Substitutions in a minibinder against a phosphotriesterase-related protein

The target, phosphotriesterase-related protein from Mycoplasmoides pneumoniae: MDPPNVGRDVKRMVAIAEQLKGKLNIIMATGFHKAAFYDKGSSWLAQVPVNEIVPMLVAEIEEGMDLYNYSGPVVKRGKAKAGIIKAGTGYAAIDRLELKALEAVAITSITTGAPVLVHTQLGTMAYEAVQHLIDFGVNPRKI

The starting design, a 63-residue minibinder: QHIIIEVPKDSSAEEIARRVREALAAAGHIEPDDLQMIEQDEETNEIILYYKGGNIVRVRLLN

Co-folded model of the target and the binder:
């Protein structure tokens, strides 16, 4: 599952579902991929403080995902809501951006009750990522 | 039941929907209200459609 601003195409998924006369009950992820997907200085994850990231993630779950995948200044939320919060880690280490993302993901999970999906390279950092989430206050049963 | 179809990555939503309907019909499934969930997995390069009753259509996007 692809989080916002990393290849996620909400408009296309919604359009397919509408063509198939489906209910708009799309299970897509919000949150973050591993740090390698984000520029260390210029990316949204790098520049925006956690206290401004969290409301956006919460809105993806409770209000709707941005149809433009945050590609510009306009946000237009459709009916499709994110159902899970993704956090990723790189191979054998948790990057500082990944730690920032874990904090934002943890607060969002606590706020919304949505489960967290931890994606790791070959499972190498799964324990450390989960421990950080628990330290941030996430109920382990939500991971 | 898993049904797999392959389409060009730049296929329109309309074309993908047409291919999904055709594949479901060929498998004997024609229930118009049964689509419950749709997701995208860029790591596997798939769009995955979950139908009521456990049927899954995997749309593999070809580069």
């Amino acid at each position: 599952m692809d989080p916002p601003n990393v290849g996620r195409d909400v408009k296309r998924m919604v359009a397919i579902a509408e063509q198939l006369k489906g209910k708009l009950n799309i299970i897509m992820a919000t949150g973050f991929h591993k740090a390698a997907f984000y520029d260390k200085g210029s990316s949204w994850l790098a520049q925006v403080p956690v206290n401004e990231i969290v409301p956006m993630l919460v809105a993806e779950i409770e209000e709707g995902m941005d149809l433009y995948n945050y590609s510009g200044p306009v946000v237009k939320r459709g009916k499709a809501k994110a159902g899970i919060i993704k956090a990723g880690t790189g191979y054998a280490a948790i990057d500082r951006l990944e730690l920032k993302a874990l904090e934002a993901v943890a607060i969002t999970s606590i706020t919304t009750g949505a489960p967290v999906l931890v994606h790791t390279q070959l499972g190498t950092m799964a324990y450390e990522a989960v421990q950080h989430l628990i330290d941030f206050g996430v109920n382990p049963r939500k991971i | 039941q898993h049904i797999i179809i392959e389409v060009p990555k730049d296929s329109s939503a309309e074309e993908i929907a047409r291919r999904v309907r055709e594949a479901l019909a060929a498998a004997g499934h024609i229930e118009p209200d049964d689509l419950q969930m749709i997701e995208q997995d860029e790591e596997t390069n798939e769009i995955i459609l979950y139908y009521k009753g456990g049927n899954i259509v995997r749309v593999r996007l070809l580069n």

The site centred on a target helix displaying the hydrophobic side chains of M13, I16 and L20, with loops on either side. The binder laid its first helix against this patch, while its second strand and the following loop reached target G7, I27 and H33. Every structure and binding effect described here was computed, and none was measured.

The first step combined P8E, K9Q, A17E and L35S. Binder P8 had no lasting contact, K9 made a backbone hydrogen bond to target R12, and binder A17 and L35 both lay against target L20. Predicted affinity decreased, and the variant could not be placed reliably on the target. Putting polar groups around a leucine may have spoiled the packing, although no single substitution could be blamed.

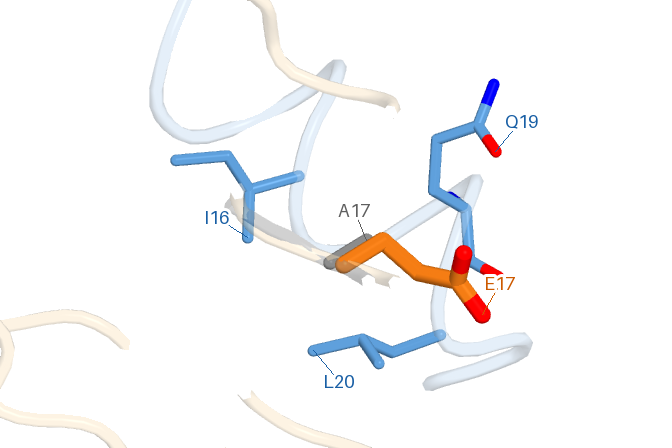
A17E overlaid on the earlier pose, with the old side chain gray, the new one orange and target I16, Q19 and L20 blue. In every panel, a dashed line is a polar contact in that particular model; some don't hold up in repeat predictions, and the text doesn't count them.

Next, Q40E and Y51F were made in the starting design. Binder Q40 hydrogen-bonded to the backbone of target G7 and D9 and touched R8 and M13, while binder Y51 grazed target L20. The pair was predicted to bind worse. Its binding mode was uncertain, but glutamate, unlike glutamine, cannot normally donate a side-chain hydrogen bond to a backbone carbonyl, which may have mattered.

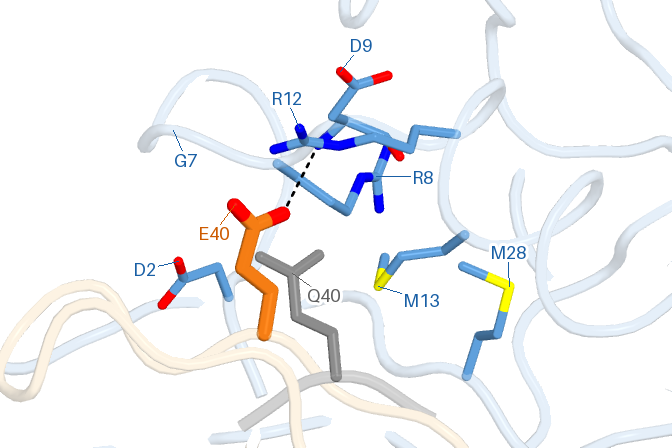
Q40E beside target G7, R8, D9 and M13.

E43S and I47Q followed. Binder E43 touched target H33 and hydrogen-bonded to H119, and binder I47 rested on target M13. This variant was expected to be a weaker binder and was set aside. No dependable complex emerged. Serine may have been too short to reach the histidines, or glutamine too polar for the methionine.

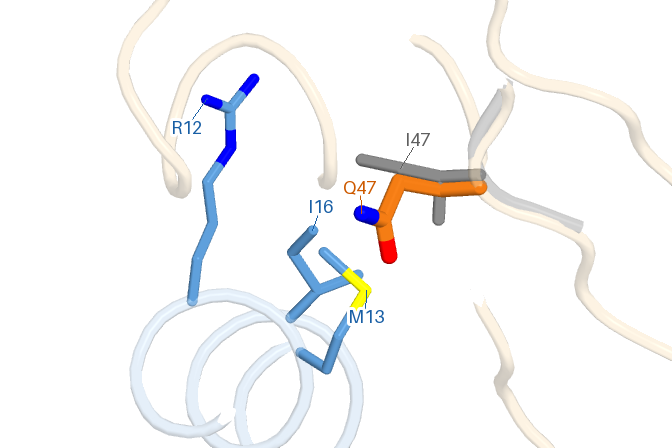
I47Q overlaid on the earlier pose, near target R12, M13 and I16.

The fourth step paired R21Q with D41A. Binder R21 hydrogen-bonded to the backbone of target Q19 and leaned on L20, whereas binder D41 had no regular partner. Predicted affinity was essentially unchanged, so the starting design remained the best design so far. The new Q21 touched target L20 and K23, and the binder shifted, gaining contacts at target L24 and N25 while losing others, including a hydrogen bond to G7. The gains and losses may have cancelled.

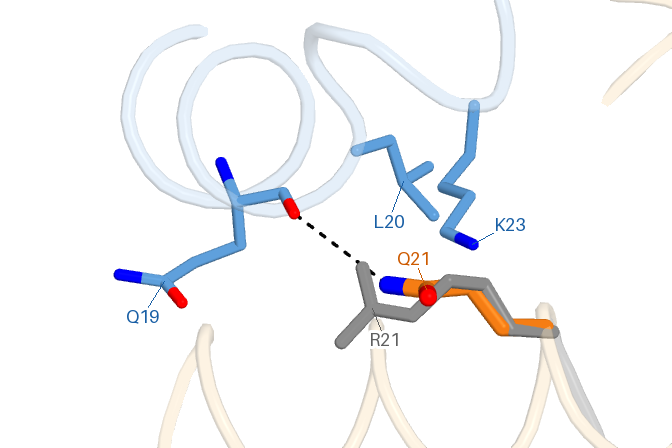
R21Q near target Q19, L20 and K23, with the old binder overlaid on the new pose.

Then came A13L and Q36L. Binder A13 sat against target A15 and I16, and binder Q36 only brushed target N25. The combination was predicted to be damaging and gave no well-defined pose. One possibility is that leucine was too bulky where alanine had let the two helices approach closely.

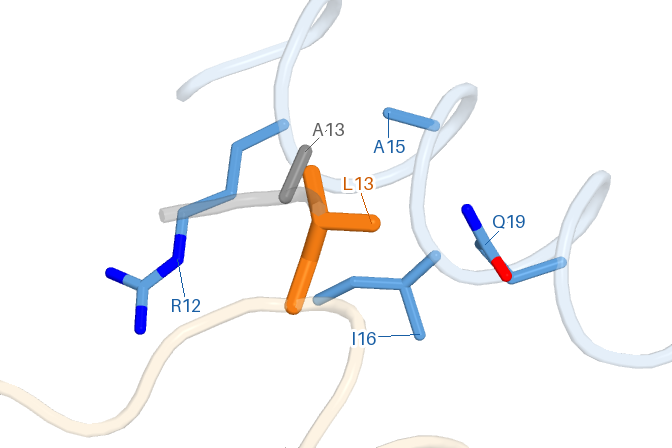
A13L among target R12, A15, I16 and Q19.

The sixth step introduced Q40F and I47Y, replacing the glutamine that bonded to the backbone of target G7 and D9 and the isoleucine that touched target M13. Predicted affinity increased, and this became the best design so far. Binder F40 lay against target G7 and R8 and made a backbone hydrogen bond to K86. Binder Y47 covered target M13 and I16 and hydrogen-bonded to R12 and the R8 backbone. Elsewhere, the backbones of binder Q36 and target I27 paired. Broad aromatic surfaces may have seated the binder more snugly, though this step did not separate their effects.

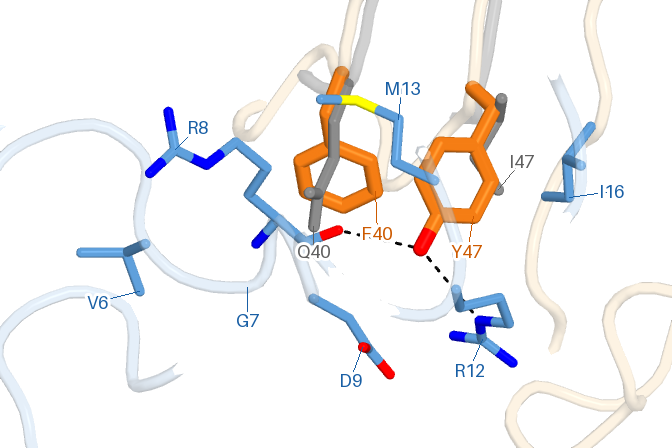
Q40F and I47Y near target G7, R8, R12, M13 and I16, with the old binder overlaid on the new pose.

That design then received I16V, H29N, I38M and Y47I. Binder I16 touched target I16, binder H29 had no stable contact, and Y47 held the contacts just described. Binder I38 met target M13, I16 and M28 and paired with the backbone of I27 and A29. The variant was predicted to bind better, and all four substitutions were carried forward. M38 kept the isoleucine's contacts and also reached target A17 and I26, suggesting that a long, flexible side chain suited this hydrophobic patch. Binder V16 still touched target I16, and binder F40 and I47 both met target M13. The tyrosine's hydrogen bonds appeared dispensable in this setting.

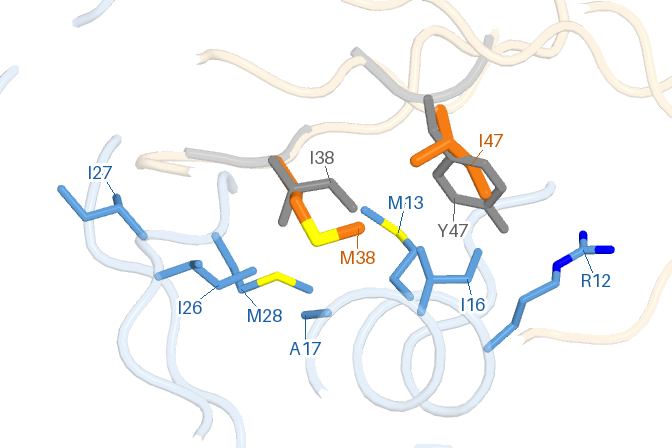
I38M and Y47I with target R12, M13, I16, A17, I26 and M28.

A26V and D33K came next. Binder A26 had no persistent contact, and D33 lay just within reach of target L20 and K21. The result was expected to be a stronger binder and became the best design so far. Neither new side chain gained a contact, and binder M38 lost touch with target M28, so the contacts did not explain the improvement.

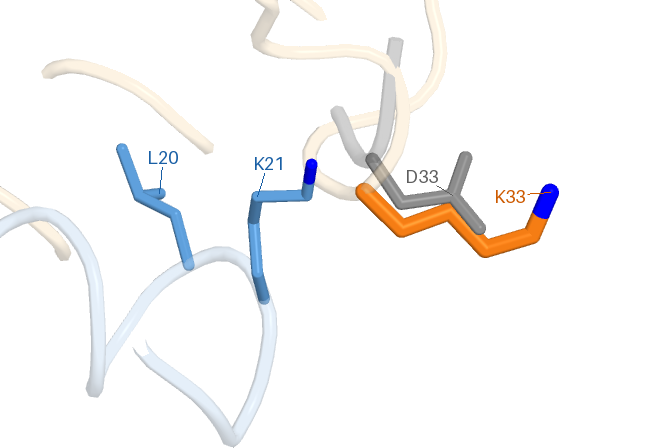
D33K beside target L20 and K21.

The ninth step made A17V, E39R, E42W and Y50W. Binder A17 touched target Q19 and L20, binder E39 formed a salt bridge with target K86 and a hydrogen bond to H119, and binder Y50 skimmed that histidine. Binder E42 hydrogen-bonded to target Y38 and the backbone of N5 and V6. Predicted affinity decreased sharply, and the variant was dropped. In a shifted pose, R39 put a positive charge near target K86, while W42 found new packing but lacked the glutamate's hydrogen bonds. Repulsion and lost polar contacts were both plausible causes.

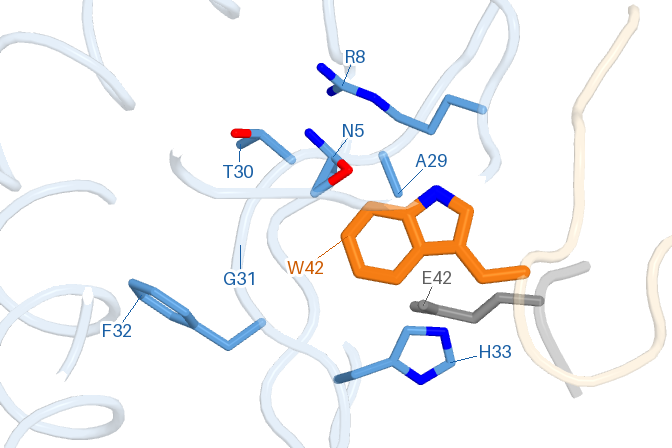
E42W near target N5, R8, A29, T30 and H33, with the old binder overlaid on the new pose.

E31K was then tried with M38I. Binder E31 had no lasting partner, while M38 nestled among target M13, I16, A17 and I26. This design was predicted to bind worse. K31 also made no steady contact, and I38 retained the backbone pairing but touched target M28 in place of I26. That fitted the idea that methionine's reach was useful, although the charge reversal could also have contributed.

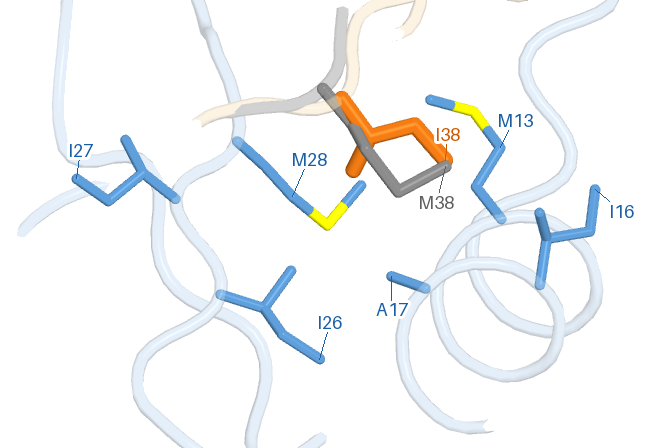
M38I among target M13, I16, A17, I26 and M28.

The eleventh step paired M38I with E42Y. Binder M38 occupied the same hydrophobic patch, and E42, besides making its hydrogen bonds, lay against target N5, H33, F37 and Y38. Predicted affinity decreased. I38 fell short of target A17 and I26, and binder Q36 lost its backbone pairing with target I27. Y42 touched target R8, H33 and F37 and made a backbone hydrogen bond to H33, but did not reproduce the glutamate's bonds. Losses at either position could have been responsible.

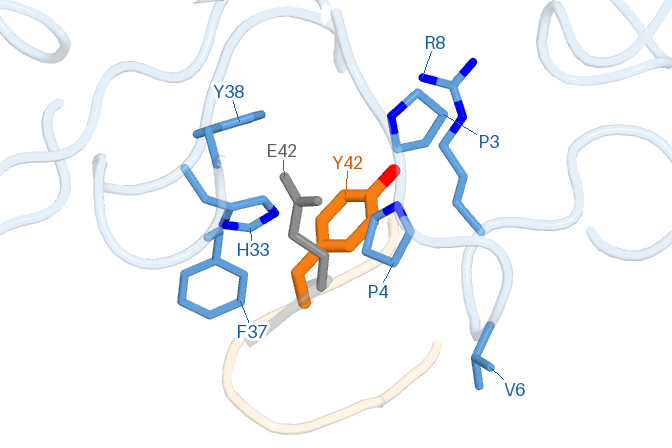
E42Y near target V6, R8, H33, F37 and Y38.

K33S and F40Q were the next substitutions in the best design so far. Binder K33 grazed target L20 and K21, and F40 covered target G7, R8 and M13. The variant was expected to be a much weaker binder. Q40 hydrogen-bonded to the backbone of target D9 but supplied none of the ring's packing, and binder S11 lost a backbone hydrogen bond to target R12. Removing the ring seemed the likelier cause, though K33 had itself arrived in an unexplained improvement.

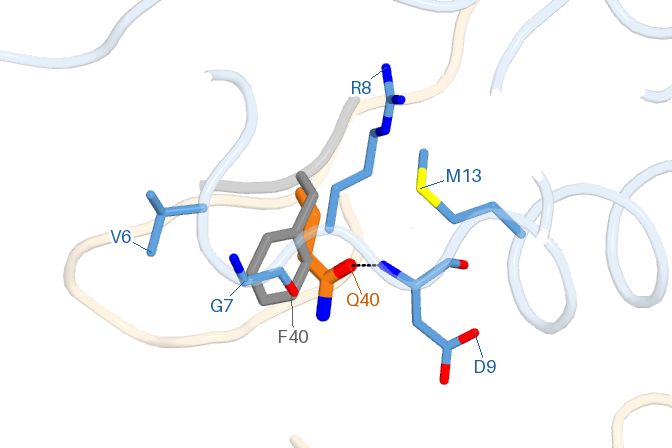
F40Q beside target G7, R8, D9 and M13.

The thirteenth step combined D10P, E14N, A17M and L61Y. Binder D10 and L61 brushed target R12, binder E14 brushed target Q19, and binder A17 fitted against target Q19 and L20. Together they were predicted to be severely damaging. With no trustworthy pose, the reason stayed speculative: methionine may have crowded the target helix, or proline may have strained the binder's loop.

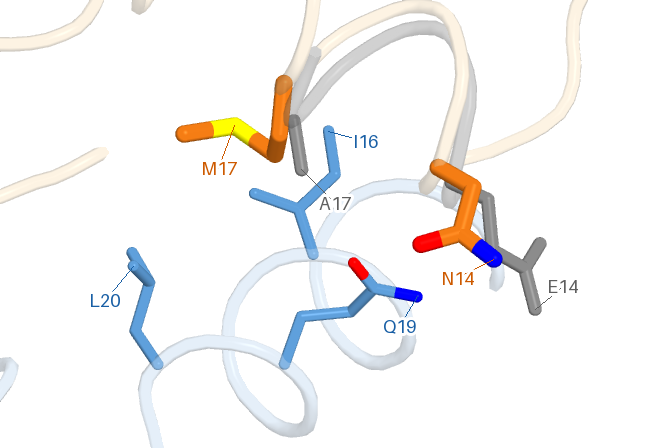
A17M and E14N near target I16, Q19 and L20.

D10W, K33G, M38G and Y51M followed. Binder D10, K33 and Y51 made only glancing contacts along the target helix, whereas M38 engaged target M13, I16, A17 and I26. This variant was predicted to bind far worse, and its position on the target was unresolved. Glycine at position 38 would remove the hydrophobic side chain and could loosen the strand, but the other substitutions may have shared the cost.

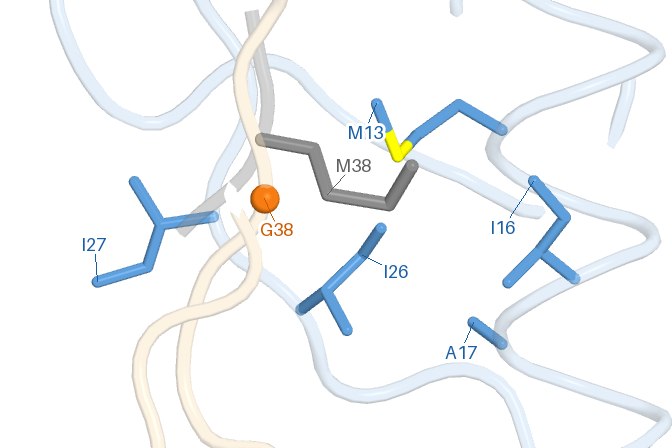
M38G with target M13, I16, A17, I26 and I27.

The fifteenth step made P8K and Y51F. Binder P8 had no stable contact, and Y51 lightly touched target L20. The pair was predicted to be advantageous and was kept. Neither new residue contacted the target steadily, and binder R21 stopped leaning on target L20, so the interface offered no clear explanation. Y51F had earlier been set aside along with Q40E, a reminder that a combined outcome is no verdict on each substitution.

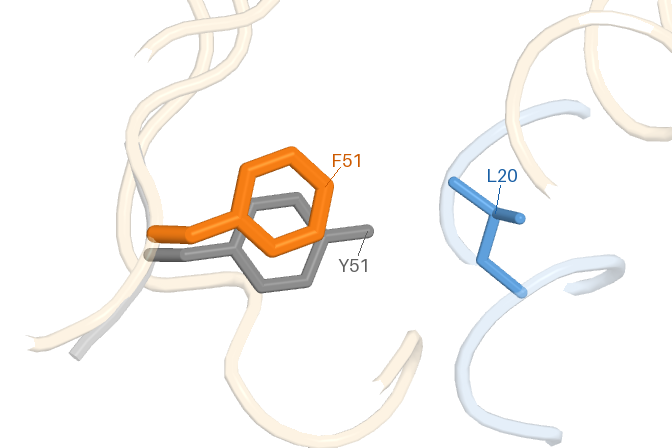
Y51F beside target L20.

F40H and E42Q were then made in that design. Binder F40 rested on target G7, R8 and M13, and E42 hydrogen-bonded to target N5, V6 and Y38. Predicted affinity decreased greatly. H40 still touched target M13 but exchanged its packing on the loop for hydrogen bonds to the backbone of G7 and D9. Q42 kept the bond to target V6 and lost those to N5 and Y38. Similar shapes apparently could not stand in for the hydrophobic ring, the carboxylate, or both.

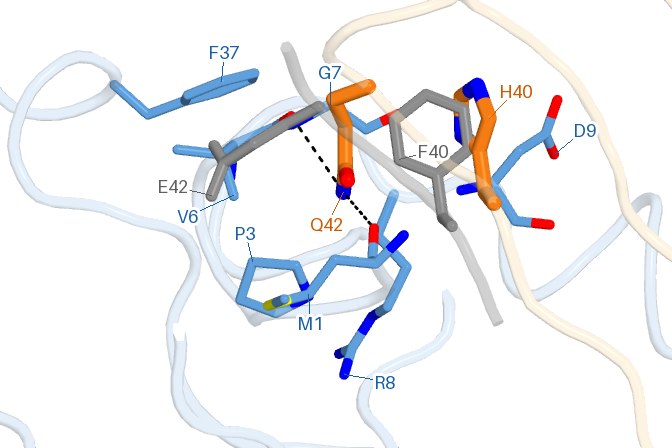
E42Q and F40H near target V6, G7, R8, D9 and F37.

The best design overall came from the fifteenth step and was predicted to bind far better than the starting design. It carried P8K, I16V, A26V, H29N, D33K, I38M, Q40F and Y51F.

Its sequence: QHIIIEVKKDSSAEEVARRVREALAVAGNIEPKDLQMMEFDEETNEIILYFKGGNIVRVRLLN

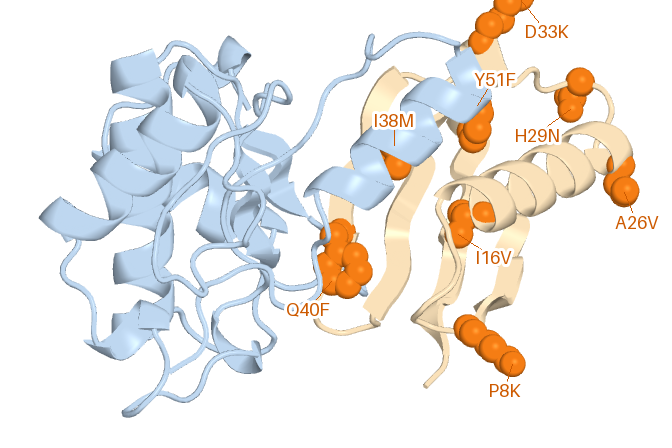
The whole final complex, with the target pale blue, the binder pale orange and the side chains that differ from the start as orange spheres.

The predictions favored a binder that met the target helix with compact hydrophobic side chains: alanine at binder positions 13 and 17 and valine at 16 and 20, supported by L35 and I47. They favored a second strand paired with the backbone of target I27, carrying a flexible methionine at 38 for the patch between target M13 and I26, and a nonpolar aromatic ring at 40 for target G7, R8 and M13. Acidic side chains completed the modelled interface, with binder E39 facing target K86, binder E43 facing target K34, and binder E42 hydrogen-bonding to target N5, V6 and Y38.

The predictions disfavored variants with larger side chains at binder positions 13 or 17, serine at 35, glutamine at 47, a shorter residue at 38, a positive charge at 39, a polar residue at 40, or a replacement for glutamate at 42 or 43. Because every step changed several residues, these preferences remain inferences, best supported by the repeated results at positions 38, 40 and 42.